Student: The target is a DUF6869 domain-containing protein from Verrucomicrobiae. The site spans several helices and adjoining loops, and the binder is a nanobody, numbered sequentially along its chain.

The target sequence is MDLPQPTVEELAASWLSGEDYTMSDGVFDAPEMAWQAILKIMQHALTDKQLALLAAGPLETLLAHHGVEFIDRIEAEAKRSPSFAHLLGGVWRREMDPALWQRVQTARGGKSW

The starting nanobody is QVQLVESGGGLVQAGGSLRLSCAASGFTDSILATHWYRQAPGKEREWVAAIWSIGNFKHYADSVKGRFTISRDNAKNTVYLQMNSLKPEDTAVYYCNVRVLLAPYVAGDYWGQGTQVTVSA

Predicted complex (target, then binder):
């Protein structure tokens, strides 16, 4: 039996329901799909805790492990979407190298939360 | 307002297993995620694994993936790190850290005191 290949919609729905097995694997194994799922999740009305979890979990992890690959898109989305820029405020540096972290800080535009 | 107590460290031979615990008390409903870090003498602290408070979202550092398993018992407000196939390179003080949401758009963290893991050849 082949391994399941989740869709962006399935990743987003799983995460929103509190079942995030596929999102966890997606950030490491299929980061493009995880990126698109984060954007899809942002289309929903999120509680304060869901927003914090999206920032501290999938988004921060994507940046920590794939940040060089995604930072241009992160910057573009933050410029396009004030809500995404606010989401970035919940991302902590972890082990990001200084150049990547500086770009994240600039993209968010405000202070971290 | 969150207190963390790590336990379960000790001395073990290479190939052995240990289970670390991080028991949380206080404002545990505000916890977003629990992380394990470790620090060997003379080295920078390194991230090991994380588990989020909702769902089963888990991540591991490449150096421990397949050998360590993080889990959560919500009834006990405790996060576990099961460490199998231990190597001397895993020798370190292991710290738990929780990220908490203090208010809308205000987050903070708390650290435990650390527990020593020593893996002999």
């Amino acid at each position: 039996m082949d391994l399941p290949q989740p869709t962006v919609e399935e990743l987003a729905a799983s995460w929103l329901s509190g079942e995030d097995y596929t999102m966890s694997d997606g950030v490491f194994d299929a980061p493009e799909m995880a990126w698109q799922a984060i954007l899809k999740i942002m289309q929903h009305a999120l509680t304060d805790k869901q927003l914090a979890l999206l920032a501290a979990g999938p988004l921060e992890t994507l940046l920590a492990h794939h940040g060089v690959e995604f930072i241009d898109r992160i910057e573009a989305e933050a410029k396009r979407s004030p809500s995404f820029a606010h989401l970035l405020g919940g991302v902590w540096r972890r082990e990001m190298d200084p150049a990547l972290w500086q770009r994240v800080q600039t993209a968010r535009g405000g202070k971290s939360w | 307002q969150v207190q963390l107590v790590e336990s379960g460290g000790g001395l073990v031979q290479a190939g052995g297993s240990l289970r670390l615990s991080c028991a949380a008390s206080g404002f545990t409903d505000s916890i977003l995620a629990t992380h394990w870090y470790r620090q060997a003498p003379g080295k920078e602290r390194e991230w090991v694994a994380a588990i989020w408070s909702i769902g089963n979202f888990k991540h591991y550092a490449d150096s421990v993936k397949g050998r360590f398993t993080i889990s959560r018992d919500n009834a006990k407000n405790t996060v576990y790190l099961q460490m199998n196939s231990l190597k001397p390179e895993d020798t370190a003080v292991y710290y738990c850290n929780v990220r908490v949401l203090l208010a809308p758009y205000v987050a903070g963290d708390y650290w435990g005191q650390g527990t020593q893991v020593t893996v002999s050849a």

What are the outcomes based on?

Tutor: Every structure and every verdict on binding here is computed, not measured.

Student: Take G to D at position 55, in the binder's CDR2. The glycine grazes target G18 and D20. Does binding go up, go down or stay flat?

Tutor: Far down, by prediction, with no reliable placement of the binder. Aspartate may crowd this loop and repel the target's D20. We stay with the starting design.

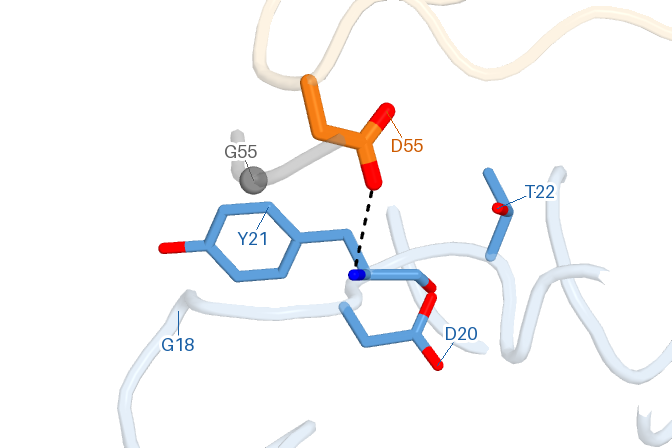
G to D at position 55 near target G18 and D20, with the old side chain gray, the new orange and target residues blue. Throughout, dashed lines are the polar contacts of just the one model drawn; only those that persist from model to model count as bonds in the text.

Student: Consider W to R at position 52 in CDR2. The tryptophan lies against target A56 and G57 and hydrogen-bonds to the A56 backbone. Keep it or drop it?

Tutor: Drop it; predicted binding suffers badly, and the pose is uncertain. A long, charged side chain probably suits this uncharged patch poorly.

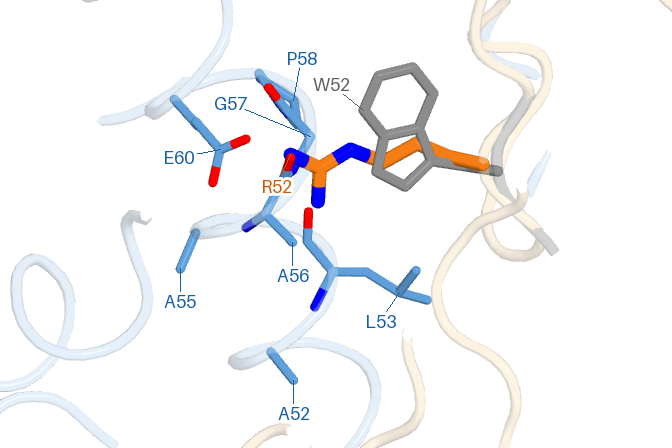
W to R at position 52, laid onto the earlier pose, near target A56 and G57.

Student: With Y to K at position 105, CDR3 gives up a ring resting on target L51, H86 and W113. Is affinity lost or gained?

Tutor: It is predicted to be lost. No dependable pose emerges, so contacts cannot say why, though positive charge may be unwelcome here.

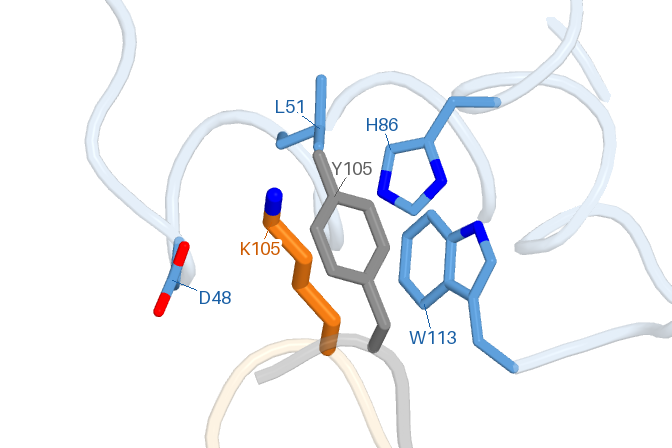
Y to K at position 105, with target L51, H86 and W113.

Student: The alanine at 107 in CDR3 only brushes target W92 and W113. Is A to M at position 107 harmful or helpful?

Tutor: Very helpful, the predictions say. Methionine reaches target A52, A56, G90, W92 and W113, although binder L101 leaves target D48. Its flexible, nonpolar chain seems to fill space that alanine leaves empty. This candidate becomes the working design.

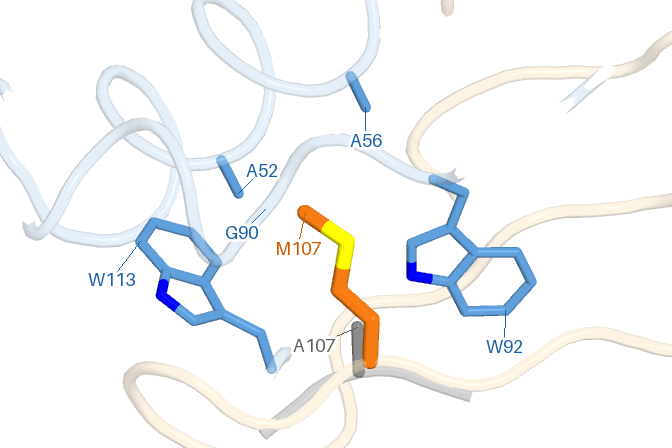
A to M at position 107, among target A52, A56, G90, W92 and W113.

Student: Would G to L at position 55, replacing the glycine that skims target G18 and D20, bind weaker or stronger than the working design?

Tutor: Weaker, as modelled. Leucine meets target G18 and Y21, but binder W47 loses target E95 and binder I54 loses target G18. Since aspartate also fares poorly, the loop may need glycine's small size or flexibility.

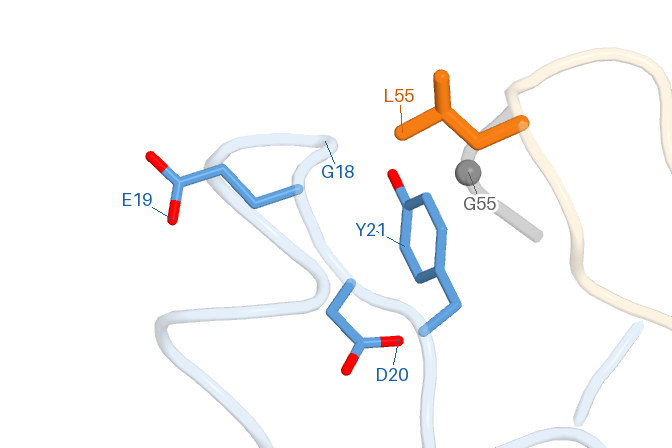
G to L at position 55, beside target G18 and Y21.

Student: Binder R99 in CDR3 forms a salt bridge with target E60 and leans on W92. Does R to H at position 99 disrupt association?

Tutor: Yes, predicted association is severely disrupted. Histidine retains W92 but not the bridge, probably because it is shorter and mostly uncharged.

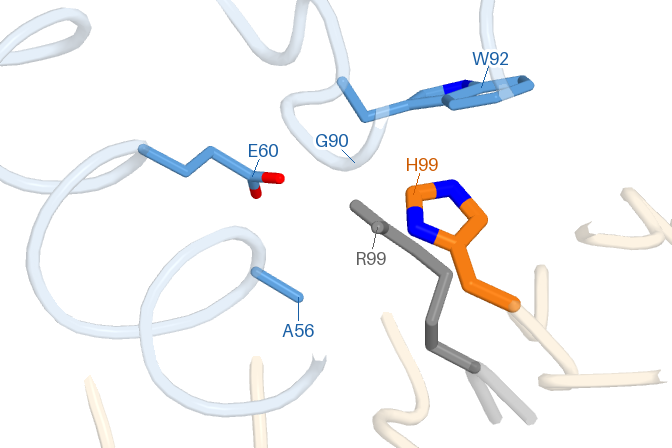
R to H at position 99, with target E60 and W92.

Student: D to G at position 109 removes a CDR3 side chain that sits against target W92. Up, down or flat?

Tutor: Down, in the prediction. Glycine hardly reaches W92, binder W52 loses its hydrogen bond, and binder H59 parts from target H65. The aspartate may both cover W92 and steady its own loop.

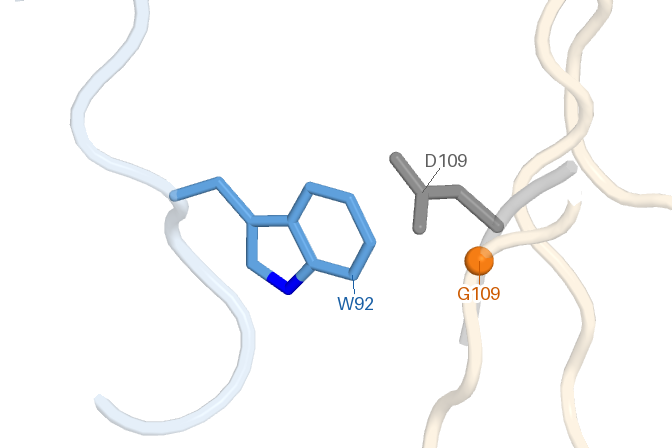
D to G at position 109, next to target W92.

Student: Would you keep L to G at position 101? That CDR3 leucine rests on target A52.

Tutor: Drop it; computed binding falls sharply and no convincing pose remains. Glycine removes a nonpolar contact and may loosen CDR3.

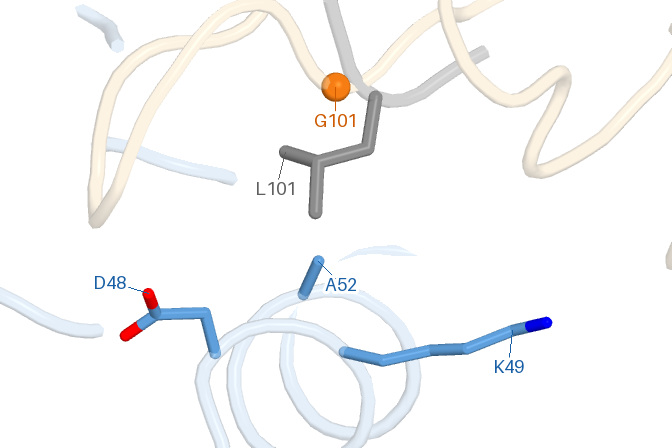
L to G at position 101, near target D48, K49 and A52.

Student: In the working design, F57 of CDR2 touches target W15, D20, M23 and P58. Does F to R at position 57 lose or gain affinity?

Tutor: It loses a great deal of predicted affinity. Arginine holds only W15, while binder W52 loses its hydrogen bond and binder I54 leaves target G18. This largely nonpolar patch seems to prefer a ring to a charge.

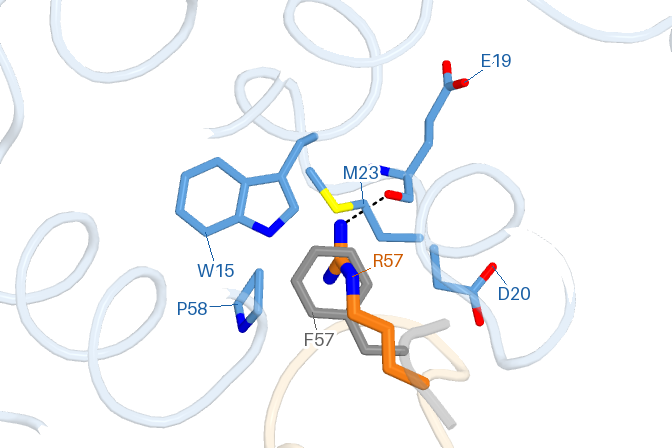
F to R at position 57, with target W15, D20, M23 and P58.

Student: Is Y to E at position 105 harmful or helpful, given the tyrosine's contacts with target L51, H86 and W113?

Tutor: Neither, by prediction, so tyrosine stays. Glutamate loses L51, and binder I54 loses target G18, but it still touches H86 and W113 and hydrogen-bonds to H86. That bond may offset the lost packing in a way lysine cannot.

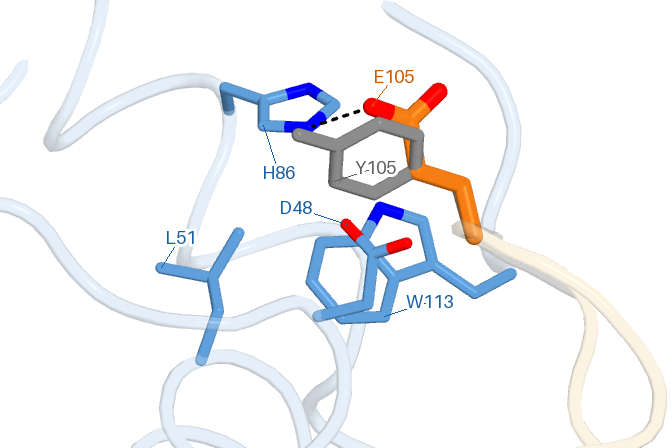
Y to E at position 105, with target L51, H86 and W113.

Student: What about F to N at position 57, replacing the ring against target W15, D20, M23 and P58? Weaker or stronger?

Tutor: Weaker is the expectation. Asparagine hydrogen-bonds to target D20 and S24, but the ring's packing disappears and binder H59 leaves target H65. The polar bonds apparently repay only part of the loss.

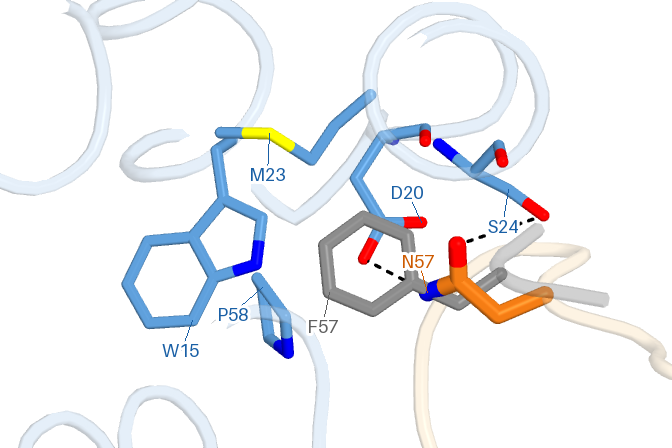
F to N at position 57, with target D20, M23, S24 and P58.

Student: Does R to Y at position 99 disrupt association? The arginine pairs with target E60 and touches W92.

Tutor: Yes, heavily, in the model. Tyrosine keeps W92 without the salt bridge. Binder L101 gains target D48 and K49, while binder M107 loses target A52. A ring seems no replacement for the positive charge.

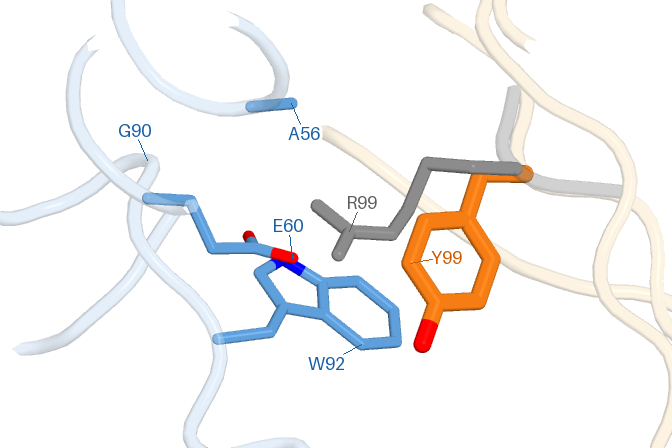
R to Y at position 99, with target E60 and W92.

Student: The CDR3 proline at 104 touches target D48. Up, down or flat for P to K at position 104?

Tutor: Flat, as predicted, and proline stays. Lysine also touches D48 but forms no salt bridge, suggesting a tolerant spot at the rim.

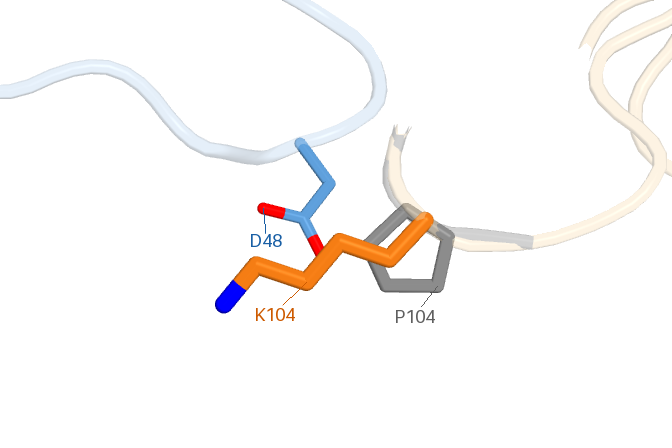
P to K at position 104, beside target D48.

Student: Keep or drop F to K at position 57, where phenylalanine meets target W15, D20, M23 and P58?

Tutor: Drop it; modelled binding suffers greatly. Lysine touches only D20, binder W52 loses its hydrogen bond, and binder H59 loses target H65. As with arginine, a nearby acid seems unable to make up for the lost nonpolar packing.

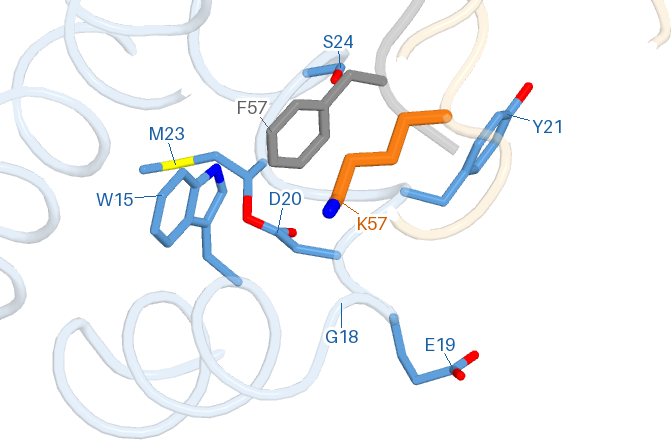
F to K at position 57, with target W15, D20 and M23.

Student: Binder M107 contacts target A52, A56, G90, W92 and W113. Does M to Y at position 107 lose or gain affinity?

Tutor: Predicted affinity drops. Tyrosine keeps G90, W92 and W113 and hydrogen-bonds to the G90 backbone, and binder H59 gains a hydrogen bond to target R94. But both alanine contacts go, so the rigid ring probably fits less well than methionine.

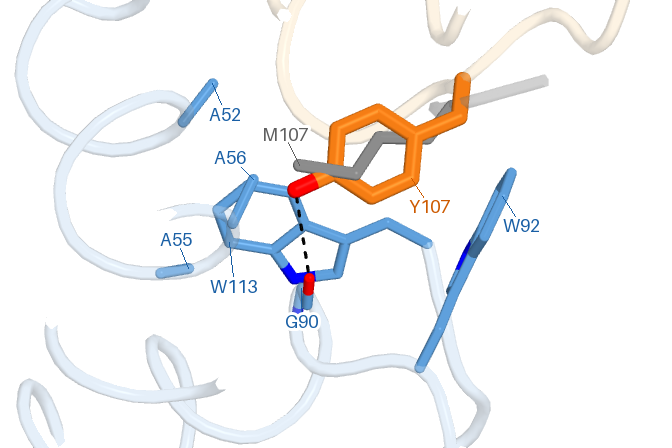
M to Y at position 107, among target A52, A56, G90, W92 and W113.

Student: Is R to V at position 99 harmful or helpful? It replaces the arginine that bridges to target E60 and lies on W92.

Tutor: Harmful, the model suggests, though less so than histidine or tyrosine. Valine keeps W92. Binder F57 gains target Y21 and binder L101 gains D48, while binder M107 loses target A52 and G90. All three replacements lack the salt bridge, the likely common cause.

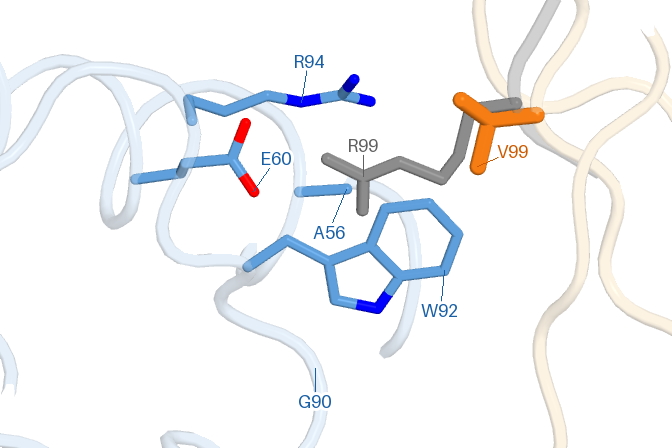
R to V at position 99, with target E60 and W92.

Student: W to S at position 52 removes the ring on target A56 and G57, along with its backbone hydrogen bond. Weaker or stronger?

Tutor: Stronger, by prediction. Serine only grazes target L53, but its neighbours find new partners. Binder I51 meets target Y21, binder G55 makes a backbone-to-backbone hydrogen bond with Y21, and binder N56 hydrogen-bonds to the backbone of target W15. A small residue probably lets CDR2 settle in a way bulky tryptophan or arginine cannot. This is now the working design.

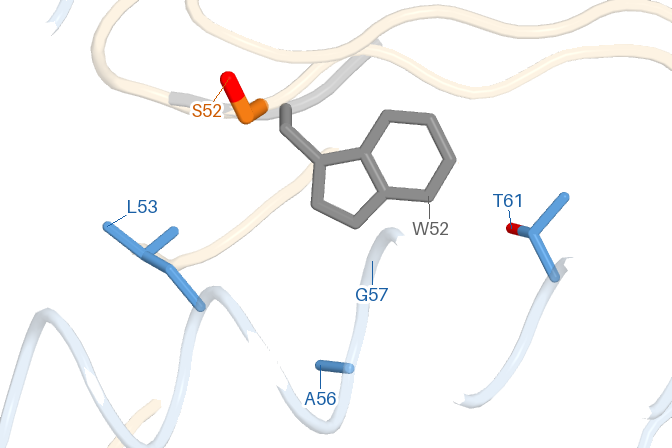
W to S at position 52, near target L53, A56 and G57.

Student: Binder N56 in CDR2 now lies against target W15 and G18 and hydrogen-bonds to the backbones of W15 and M23. Does N to R at position 56 disrupt association?

Tutor: Yes, the predicted disruption is large. Arginine merely brushes target E19, D20, Y21 and S24. Binder F57 gains target S24, but binder I51, G55 and K58 all lose target Y21. Arginine is probably too long for this close fit.

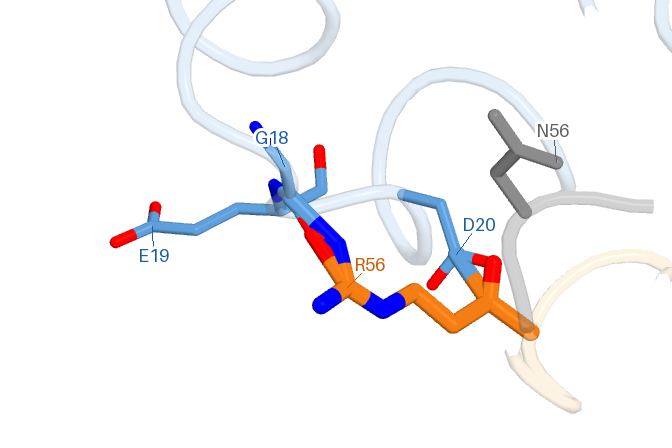
N to R at position 56, with the old binder laid onto the new pose, near target G18, E19 and D20.

Student: The binder's D29, in CDR1, makes only faint contact with target K49. Up, down or flat for D to S at position 29?

Tutor: Down, as computed, despite a backbone hydrogen bond to K49. The contacts do not explain this, though attraction between the aspartate and K49 could matter. Aspartate stays.

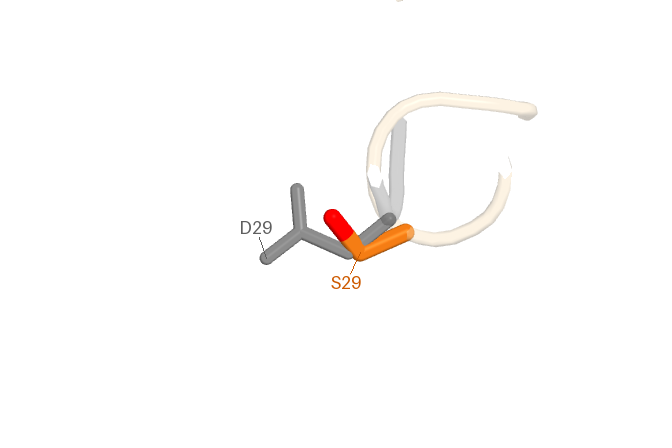
D to S at position 29, with no target residue close enough to be drawn.

Student: Which design is best overall?

Tutor: The one with two substitutions, A to M at position 107 and W to S at position 52. It is predicted to bind far better than the start, and its modelled interface is confident.

Its sequence is QVQLVESGGGLVQAGGSLRLSCAASGFTDSILATHWYRQAPGKEREWVAAISSIGNFKHYADSVKGRFTISRDNAKNTVYLQMNSLKPEDTAVYYCNVRVLLAPYVMGDYWGQGTQVTVSA

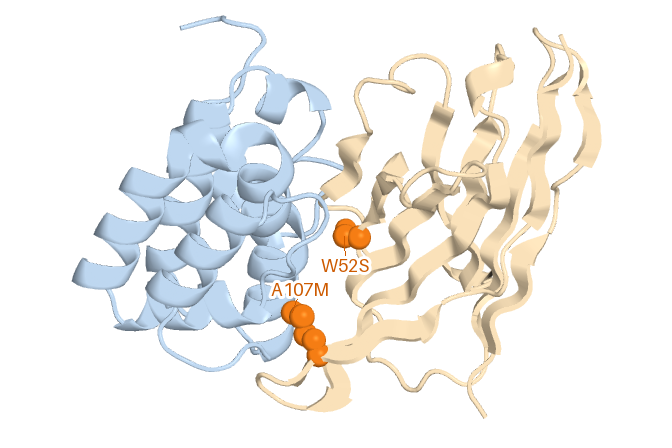
The whole final complex, with the target pale blue, the binder pale orange and the side chains that differ from the start as orange spheres.

Student: So what does this target want from a binder?

Tutor: In CDR3, the predictions favor arginine at 99 to pair with target E60, and flexible, nonpolar methionine at 107 against target W92 and W113. They favor leucine at 101 and aspartate at 109 over glycine. Position 105 accepts tyrosine or glutamate, and 104 accepts proline or lysine.

In CDR2, they favor small serine at 52, glycine at 55 and asparagine at 56, which together lay the loop along target W15, Y21 and M23. Position 57 does best with phenylalanine, which ends up against target M23, F28, G57, P58 and T61. In CDR1, aspartate at 29 is preferred to serine.

The predictions argue against losing the salt bridge at 99, adding a side chain at 55, or putting long, positive residues at 52, 56, 57 or 105, even though the site has many acids. Nor do they favor trading nonpolar packing for hydrogen bonds at 57 or 107.